# Mutating a minibinder against the UPF0102 protein LBMAG06_06950

The starting design was an 88-residue helical minibinder that rested its first and third helices against a mostly helical face of the target, the UPF0102 protein LBMAG06_06950 from Actinomycetota. All structures and outcomes described here are model predictions, not experimental results.

Target sequence (possibly one domain of the protein): MTAHERAVVRMARARWAEDLVASTYQRDGYEIIARNWHCREGELDIVAVLQEARVKTIVVVEVRARASNYFGSALESVTPAKQKKLRSAAKKFLAKQSINYSAVRFDVASVMGVKIEIVRDAF

Starting binder sequence: DDLIEFLVKFIKEILKILLNFDMVNEEFVKNYQKIKDEIVKEAKDGDGHNEEKVVKKLQKIPEKLIKILDEFEEKEEKKKKKKKKKKQ

This is the structural model for those sequences.
Amino acid sequence: MTAHERAVVRMARARWAEDLVASTYQRDGYEIIARNWHCREGELDIVAVLQEARVKTIVVVEVRARASNYFGSALESVTPAKQKKLRSAAKKFLAKQSINYSAVRFDVASVMGVKIEIVRDAF
Amino acid sequence: DDLIEFLVKFIKEILKILLNFDMVNEEFVKNYQKIKDEIVKEAKDGDGHNEEKVVKKLQKIPEKLIKILDEFEEKEEKKKKKKKKKKQ
């Protein structure tokens, strides 16, 4: 398997993981309002909205695709540096959206194959 | 724009990758495409109560296909470790 072929598989796994997470959130009643949003401060994988009565929560979901890696990367966490980038990017995203909201939540979704583990309000 | 559509696209892409890298043959791909199409037909023939059932059936396909991909990647990781041991 060539380096190019490994890159294709890696990119496909990342795309599959993000699509599966987005579909899972939609099924759970969230509305997806952005995917792969970029700014100078960072990148947001998925931005979703949950409306519960009068409370509108903006949810930023960081997606971690896990290949078949025998080191068990299931316990990986988002570093403090990445957290800072995500918070800065979310702030810039929301400033541009003119959206009324009550709260902002950051979730981490780990995907291995078709299995998803979500840590809500992870940071 | 719903979970069924995403699973159908997911299955098609996985099958293409497995075939392109010779992890499966054309007969395997045709068989799973036929199974996928039959399951999707159940959603069209149903009265709306069967969406969860169809999603469960569709999800089993990528579970099997991803295992094939995982096994291939595991073999590649073992080859890399043997090279590192030999270099040391």

Binder F10, I14, I17 and L69 gathered around target W16, while binder F21 covered target E5, V8 and V9. Binder D70 and E73 formed salt bridges with target R13, and binder P62, E63 and I66 lay along the target loop containing G113 and V114. Each new design was compared with the incumbent, the best design up to that point.

## I66→S

Binder I66, in helix 3, lay against target G113. The I66→S variant underperformed the incumbent in predicted binding. It could not be placed reliably on the target. Glycine leaves the loop backbone exposed, and a small, polar serine probably covered it less well than isoleucine.

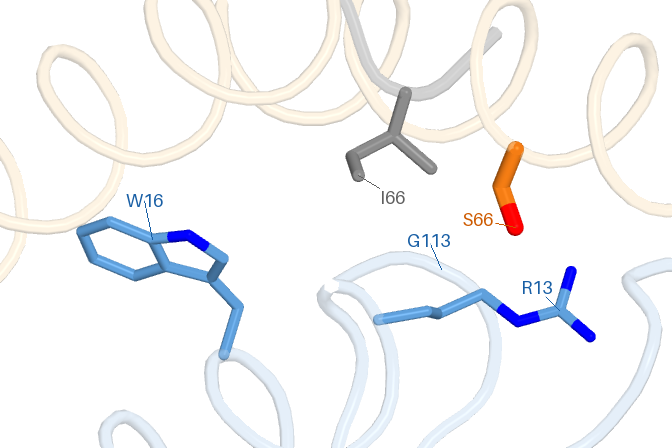
I66→S is shown near target R13, W16 and G113, with the old side chain gray, the new one orange and target residues blue. Dashes in these pictures mark polar contacts in a single prediction; only those that persist from model to model count as bonds in the text.

## E73→N

Binder E73, in helix 3, formed a salt bridge with target R13. Compared with the incumbent, E73→N produced far looser predicted binding. The model settled on no dependable binding mode. Asparagine is shorter and neutral, which suggests that the arginine needed the charge or reach of glutamate.

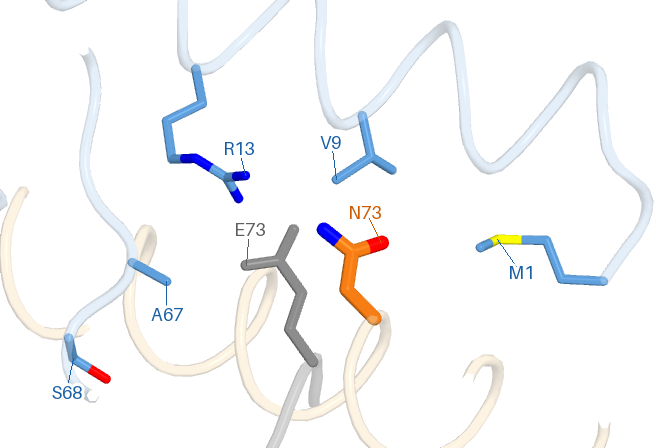
E73→N is shown near target M1, V9 and R13.

## M23→A

Binder M23, in the loop after helix 1, only grazed target M1. The predicted consequence of M23→A was greatly weakened binding. The variant's position on the target was uncertain. So light a contact does not explain the loss, although the methionine may have supported the binder's own fold.

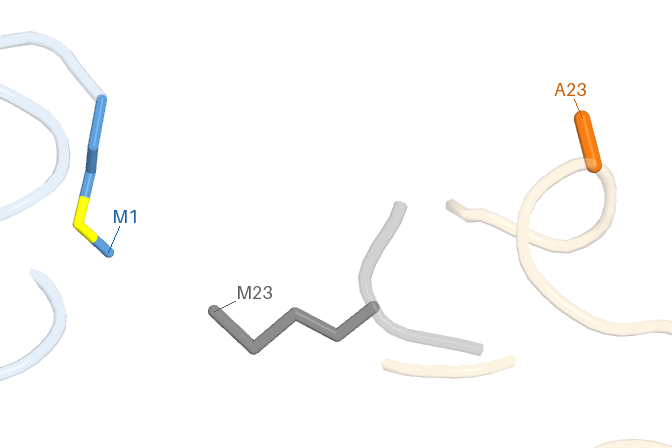
M23→A is shown near target M1, with the variant laid onto the earlier design's pose.

## L69→M

Binder L69, in helix 3, nestled among target V9, R13 and W16. The L69→M variant fell short of the incumbent in predicted binding. No trustworthy arrangement of the complex emerged. Both residues are hydrophobic, so the site may have preferred branched leucine to the more flexible methionine.

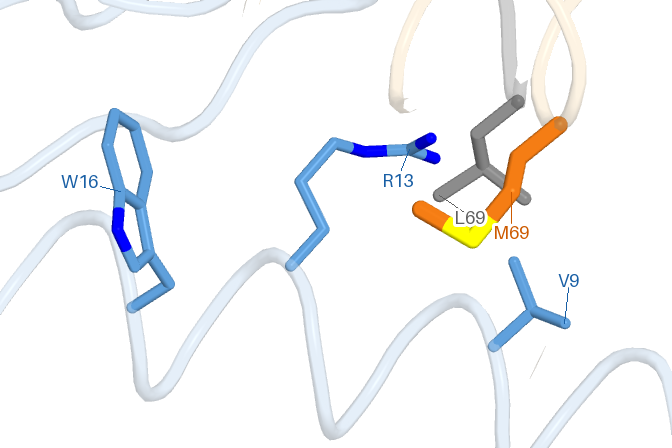
L69→M is shown near target V9, R13 and W16.

## P62→A

Binder P62, in helix 3, rested against target V114. Relative to the incumbent, P62→A produced tighter predicted binding. Alanine kept the V114 contact. Proline lacks the amide hydrogen used in helical hydrogen bonding, so the gain plausibly came from a more regular helix. This design became the incumbent.

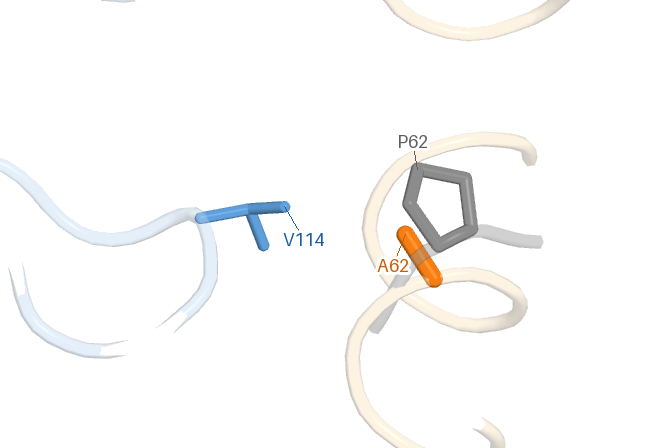
P62→A is shown beside target V114.

## D2→R/F10→K

In helix 1, binder D2 brushed target S23 and Q26, while F10 contacted target W16 and V114. The pair of mutations greatly weakened predicted binding. The variant had no well-defined placement. A charged lysine in a hydrophobic patch was a likely cause, but arginine near target R27 could also have been unfavorable, and the effects were not separated.

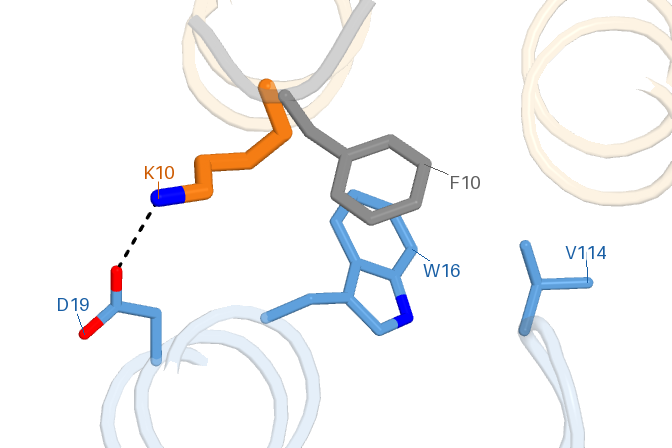
F10→K is shown near target W16, D19 and V114.

## Q59→R

Binder Q59, in helix 3, made only glancing contact with target V114. The Q59→R variant outperformed the incumbent in predicted binding. Arginine hydrogen-bonded to the V114 backbone, probably helped by its longer reach. Elsewhere, binder D1 gained a salt bridge with target R27, and binder D2 settled against target Q26. The mutation was carried forward with P62→A.

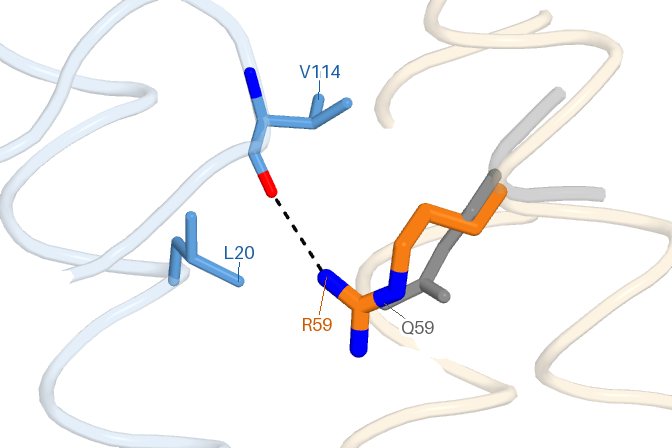
Q59→R is shown near target L20 and V114.

## I14→Q/K80→D

Binder I14, in helix 1, contacted target W16, and K80, in helix 3, sat close to the like-charged target R6. Against the incumbent, I14→Q/K80→D gave far looser predicted binding. The complex could not be modelled with confidence. Aspartate should in principle have relieved the repulsion, making the polar glutamine beside W16 the likelier cause, though neither mutation was tested alone.

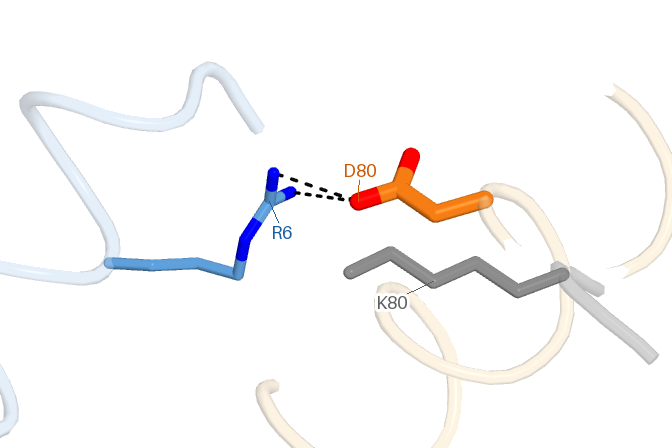
K80→D is shown near target R6.

## E13→D/K87→N

Binder E13, in helix 1, formed a salt bridge with target R15 and both hydrogen-bonded to and leaned on target W16. Binder K87, at the end of helix 3, had no lasting target contact. The predicted consequence of E13→D/K87→N was strengthened binding. The shorter aspartate still touched W16 but lost both polar interactions, and N87 remained unengaged. The contacts do not explain the gain, and neither mutation can be credited alone. Both joined the incumbent.

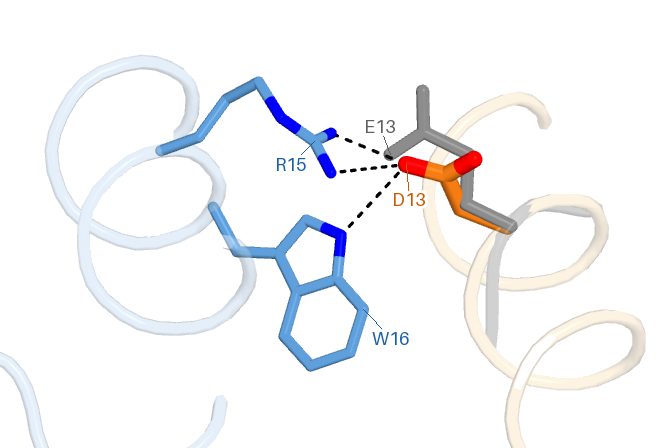
E13→D is shown near target R15 and W16.

## F10→M

Binder F10 spanned target W16 and V114 from helix 1. The F10→M variant trailed the incumbent in predicted binding. Methionine reached both residues, but binder D2 lost contact with target S23, and binder A62 with target V114. Together with the earlier lysine variant, this suggested that a rigid aromatic ring filled the space better than a flexible chain.

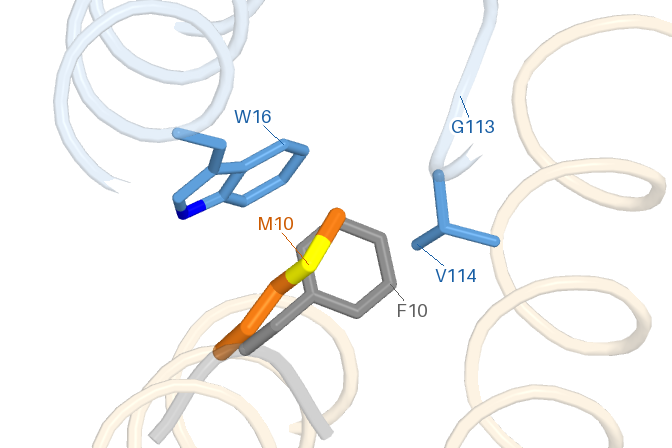
F10→M is shown near target W16, G113 and V114.

## D2→I

Binder D2, at the start of helix 1, now lay against target S23 and Q26. Compared with the incumbent, D2→I produced roughly equivalent predicted binding. Isoleucine kept both contacts, although the salt bridge between binder D1 and target R27 disappeared. This edge position apparently did not require an acid. The incumbent kept D2.

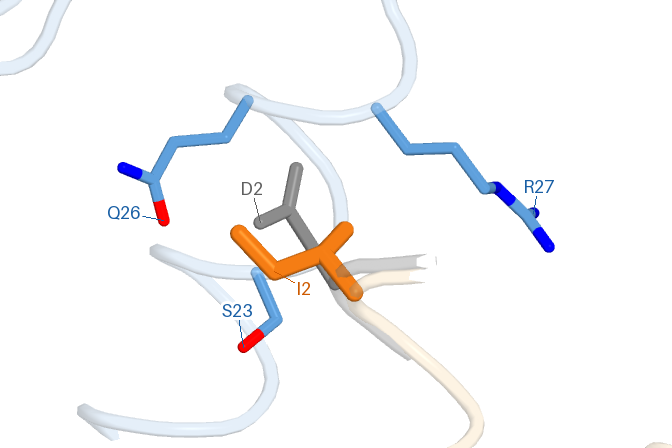
D2→I is shown near target S23, Q26 and R27.

## L7→Y/I14→Q

In helix 1, binder L7 had no persistent target contact, while I14 adjoined target W16. Together, L7→Y/I14→Q greatly weakened predicted binding. Tyrosine reached target V114 and glutamine still touched W16, but binder F21 lost target V8, and binder R59 lost its hydrogen bond to the V114 backbone. Both designs containing I14→Q fared very poorly, consistent with a need for a nonpolar residue there, although the bulky tyrosine may also have disturbed the fit.

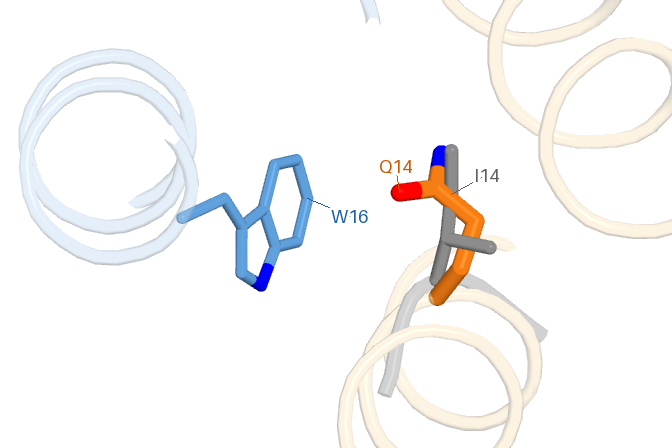
I14→Q is shown beside target W16.

## N20→M

Binder N20, late in helix 1, did not steadily engage the target. The N20→M variant underperformed the incumbent in predicted binding. Methionine made no stable contact either, while binder D2 lost target S23, and binder D70 lost a hydrogen bond to target S68. Both losses lay away from the mutation, so the effect was presumably indirect.

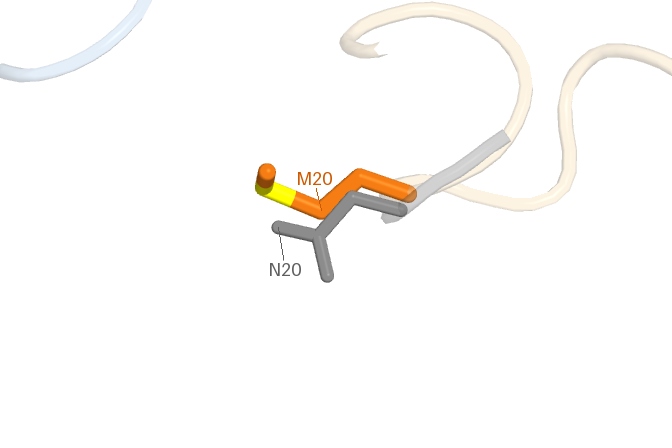
N20→M is shown with no target residue close enough to be drawn.

## D22→G

Binder D22, in the loop after helix 1, had no regular contact with the target. Relative to the incumbent, D22→G gave about the same predicted binding. Glycine also stayed clear of the target, and the loop apparently tolerated its flexibility. The mutation was not carried forward.

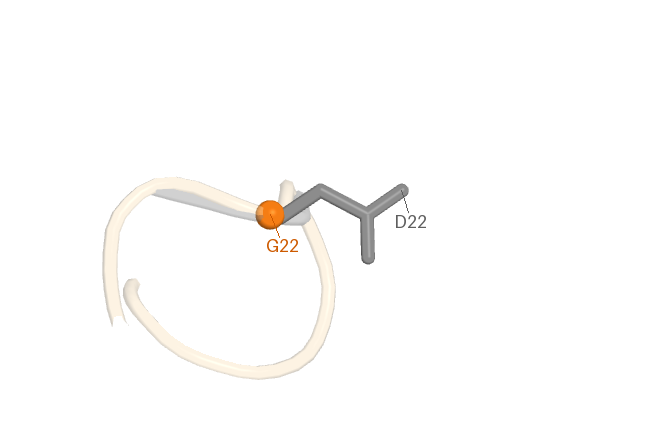
D22→G is shown with no target residue within drawing range.

## V8→S/E77→D

Neither binder V8, in helix 1, nor E77, in helix 3, consistently touched the target. The predicted consequence of V8→S/E77→D was greatly weakened binding. Serine remained unengaged, aspartate skimmed target R6, and binder D2 lost target S23. These small changes do not account for the outcome. The binder itself may have been destabilized, since serine is less hydrophobic than valine and aspartate favors helices less than glutamate.

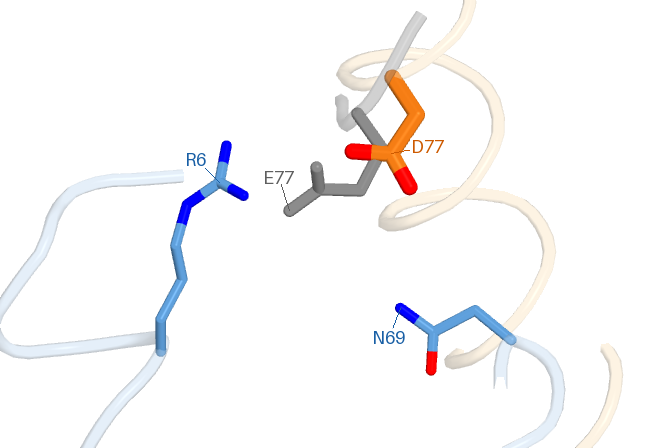
E77→D is shown near target R6 and N69.

## F6→I

Binder F6, in helix 1, lay across target W16, D19 and L20. The F6→I variant fell far below the incumbent in predicted binding. Of those contacts, isoleucine kept only D19. Binder D1 lost its salt bridge with target R27, and binder D2 lost target S23 and Q26. Binder E73 gained contact with target M1, but binder R59 came close to the like-charged target R27. The smaller side chain probably could not span W16 and L20, allowing the binder to shift.

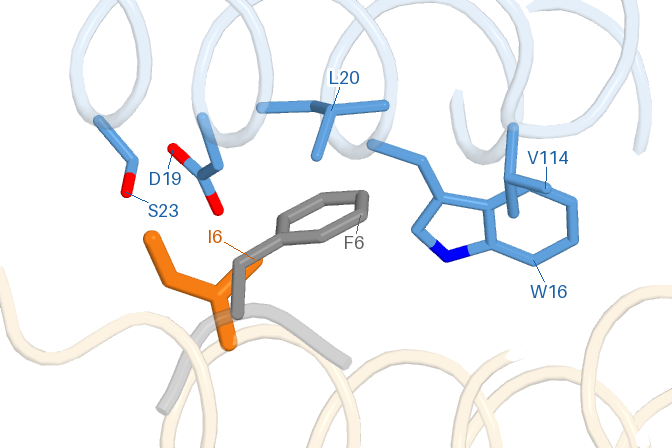
F6→I is shown near target W16, D19, L20, S23 and V114.

## The final design

The best design overall was E13→D/Q59→R/P62→A/K87→N. Its predicted binding was far better than that of the starting design, and its interface was modelled with confidence.

Final binder sequence: DDLIEFLVKFIKDILKILLNFDMVNEEFVKNYQKIKDEIVKEAKDGDGHNEEKVVKKLRKIAEKLIKILDEFEEKEEKKKKKKKKKNQ

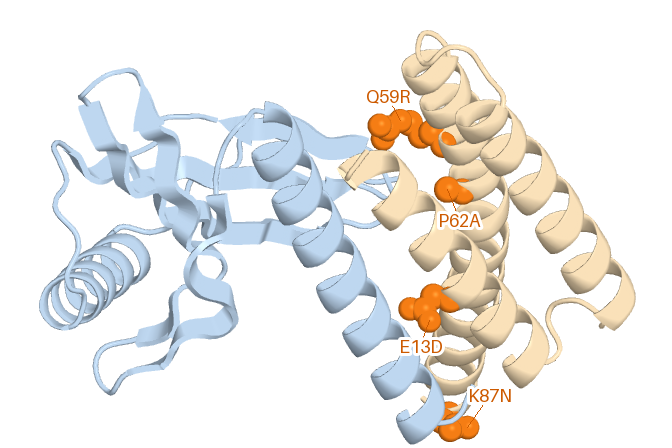
The final complex is shown with the target pale blue, the binder pale orange and the side chains that differ from the start as orange spheres.

## What the target wants from a binder

The predictions favored a hydrophobic cluster around target W16, with phenylalanines at binder positions 6 and 10, leucine at 69 and probably a nonpolar residue at 14. Binder I17 and F21 extended this surface but were not tested. Along the target's G113 and V114 loop, the model preferred isoleucine at binder position 66, alanine over proline at 62, and an arginine at 59 that could reach the backbone.

Target R13 was best met by glutamate at binder position 73, alongside the untested D70. Binder D1 and E52 paired with target R27 in the final design, but the D1 salt bridge appeared dispensable, as did the one to target R15. Binder position 2 tolerated isoleucine, and position 22 tolerated glycine.

The predictions argued against polar or charged residues in the hydrophobic cluster, and against replacing its rings or leucine with smaller or more flexible side chains. They also favored keeping binder M23 and N20, and leaving the V8 and E77 pair intact, even though these residues had little or no contact with the target.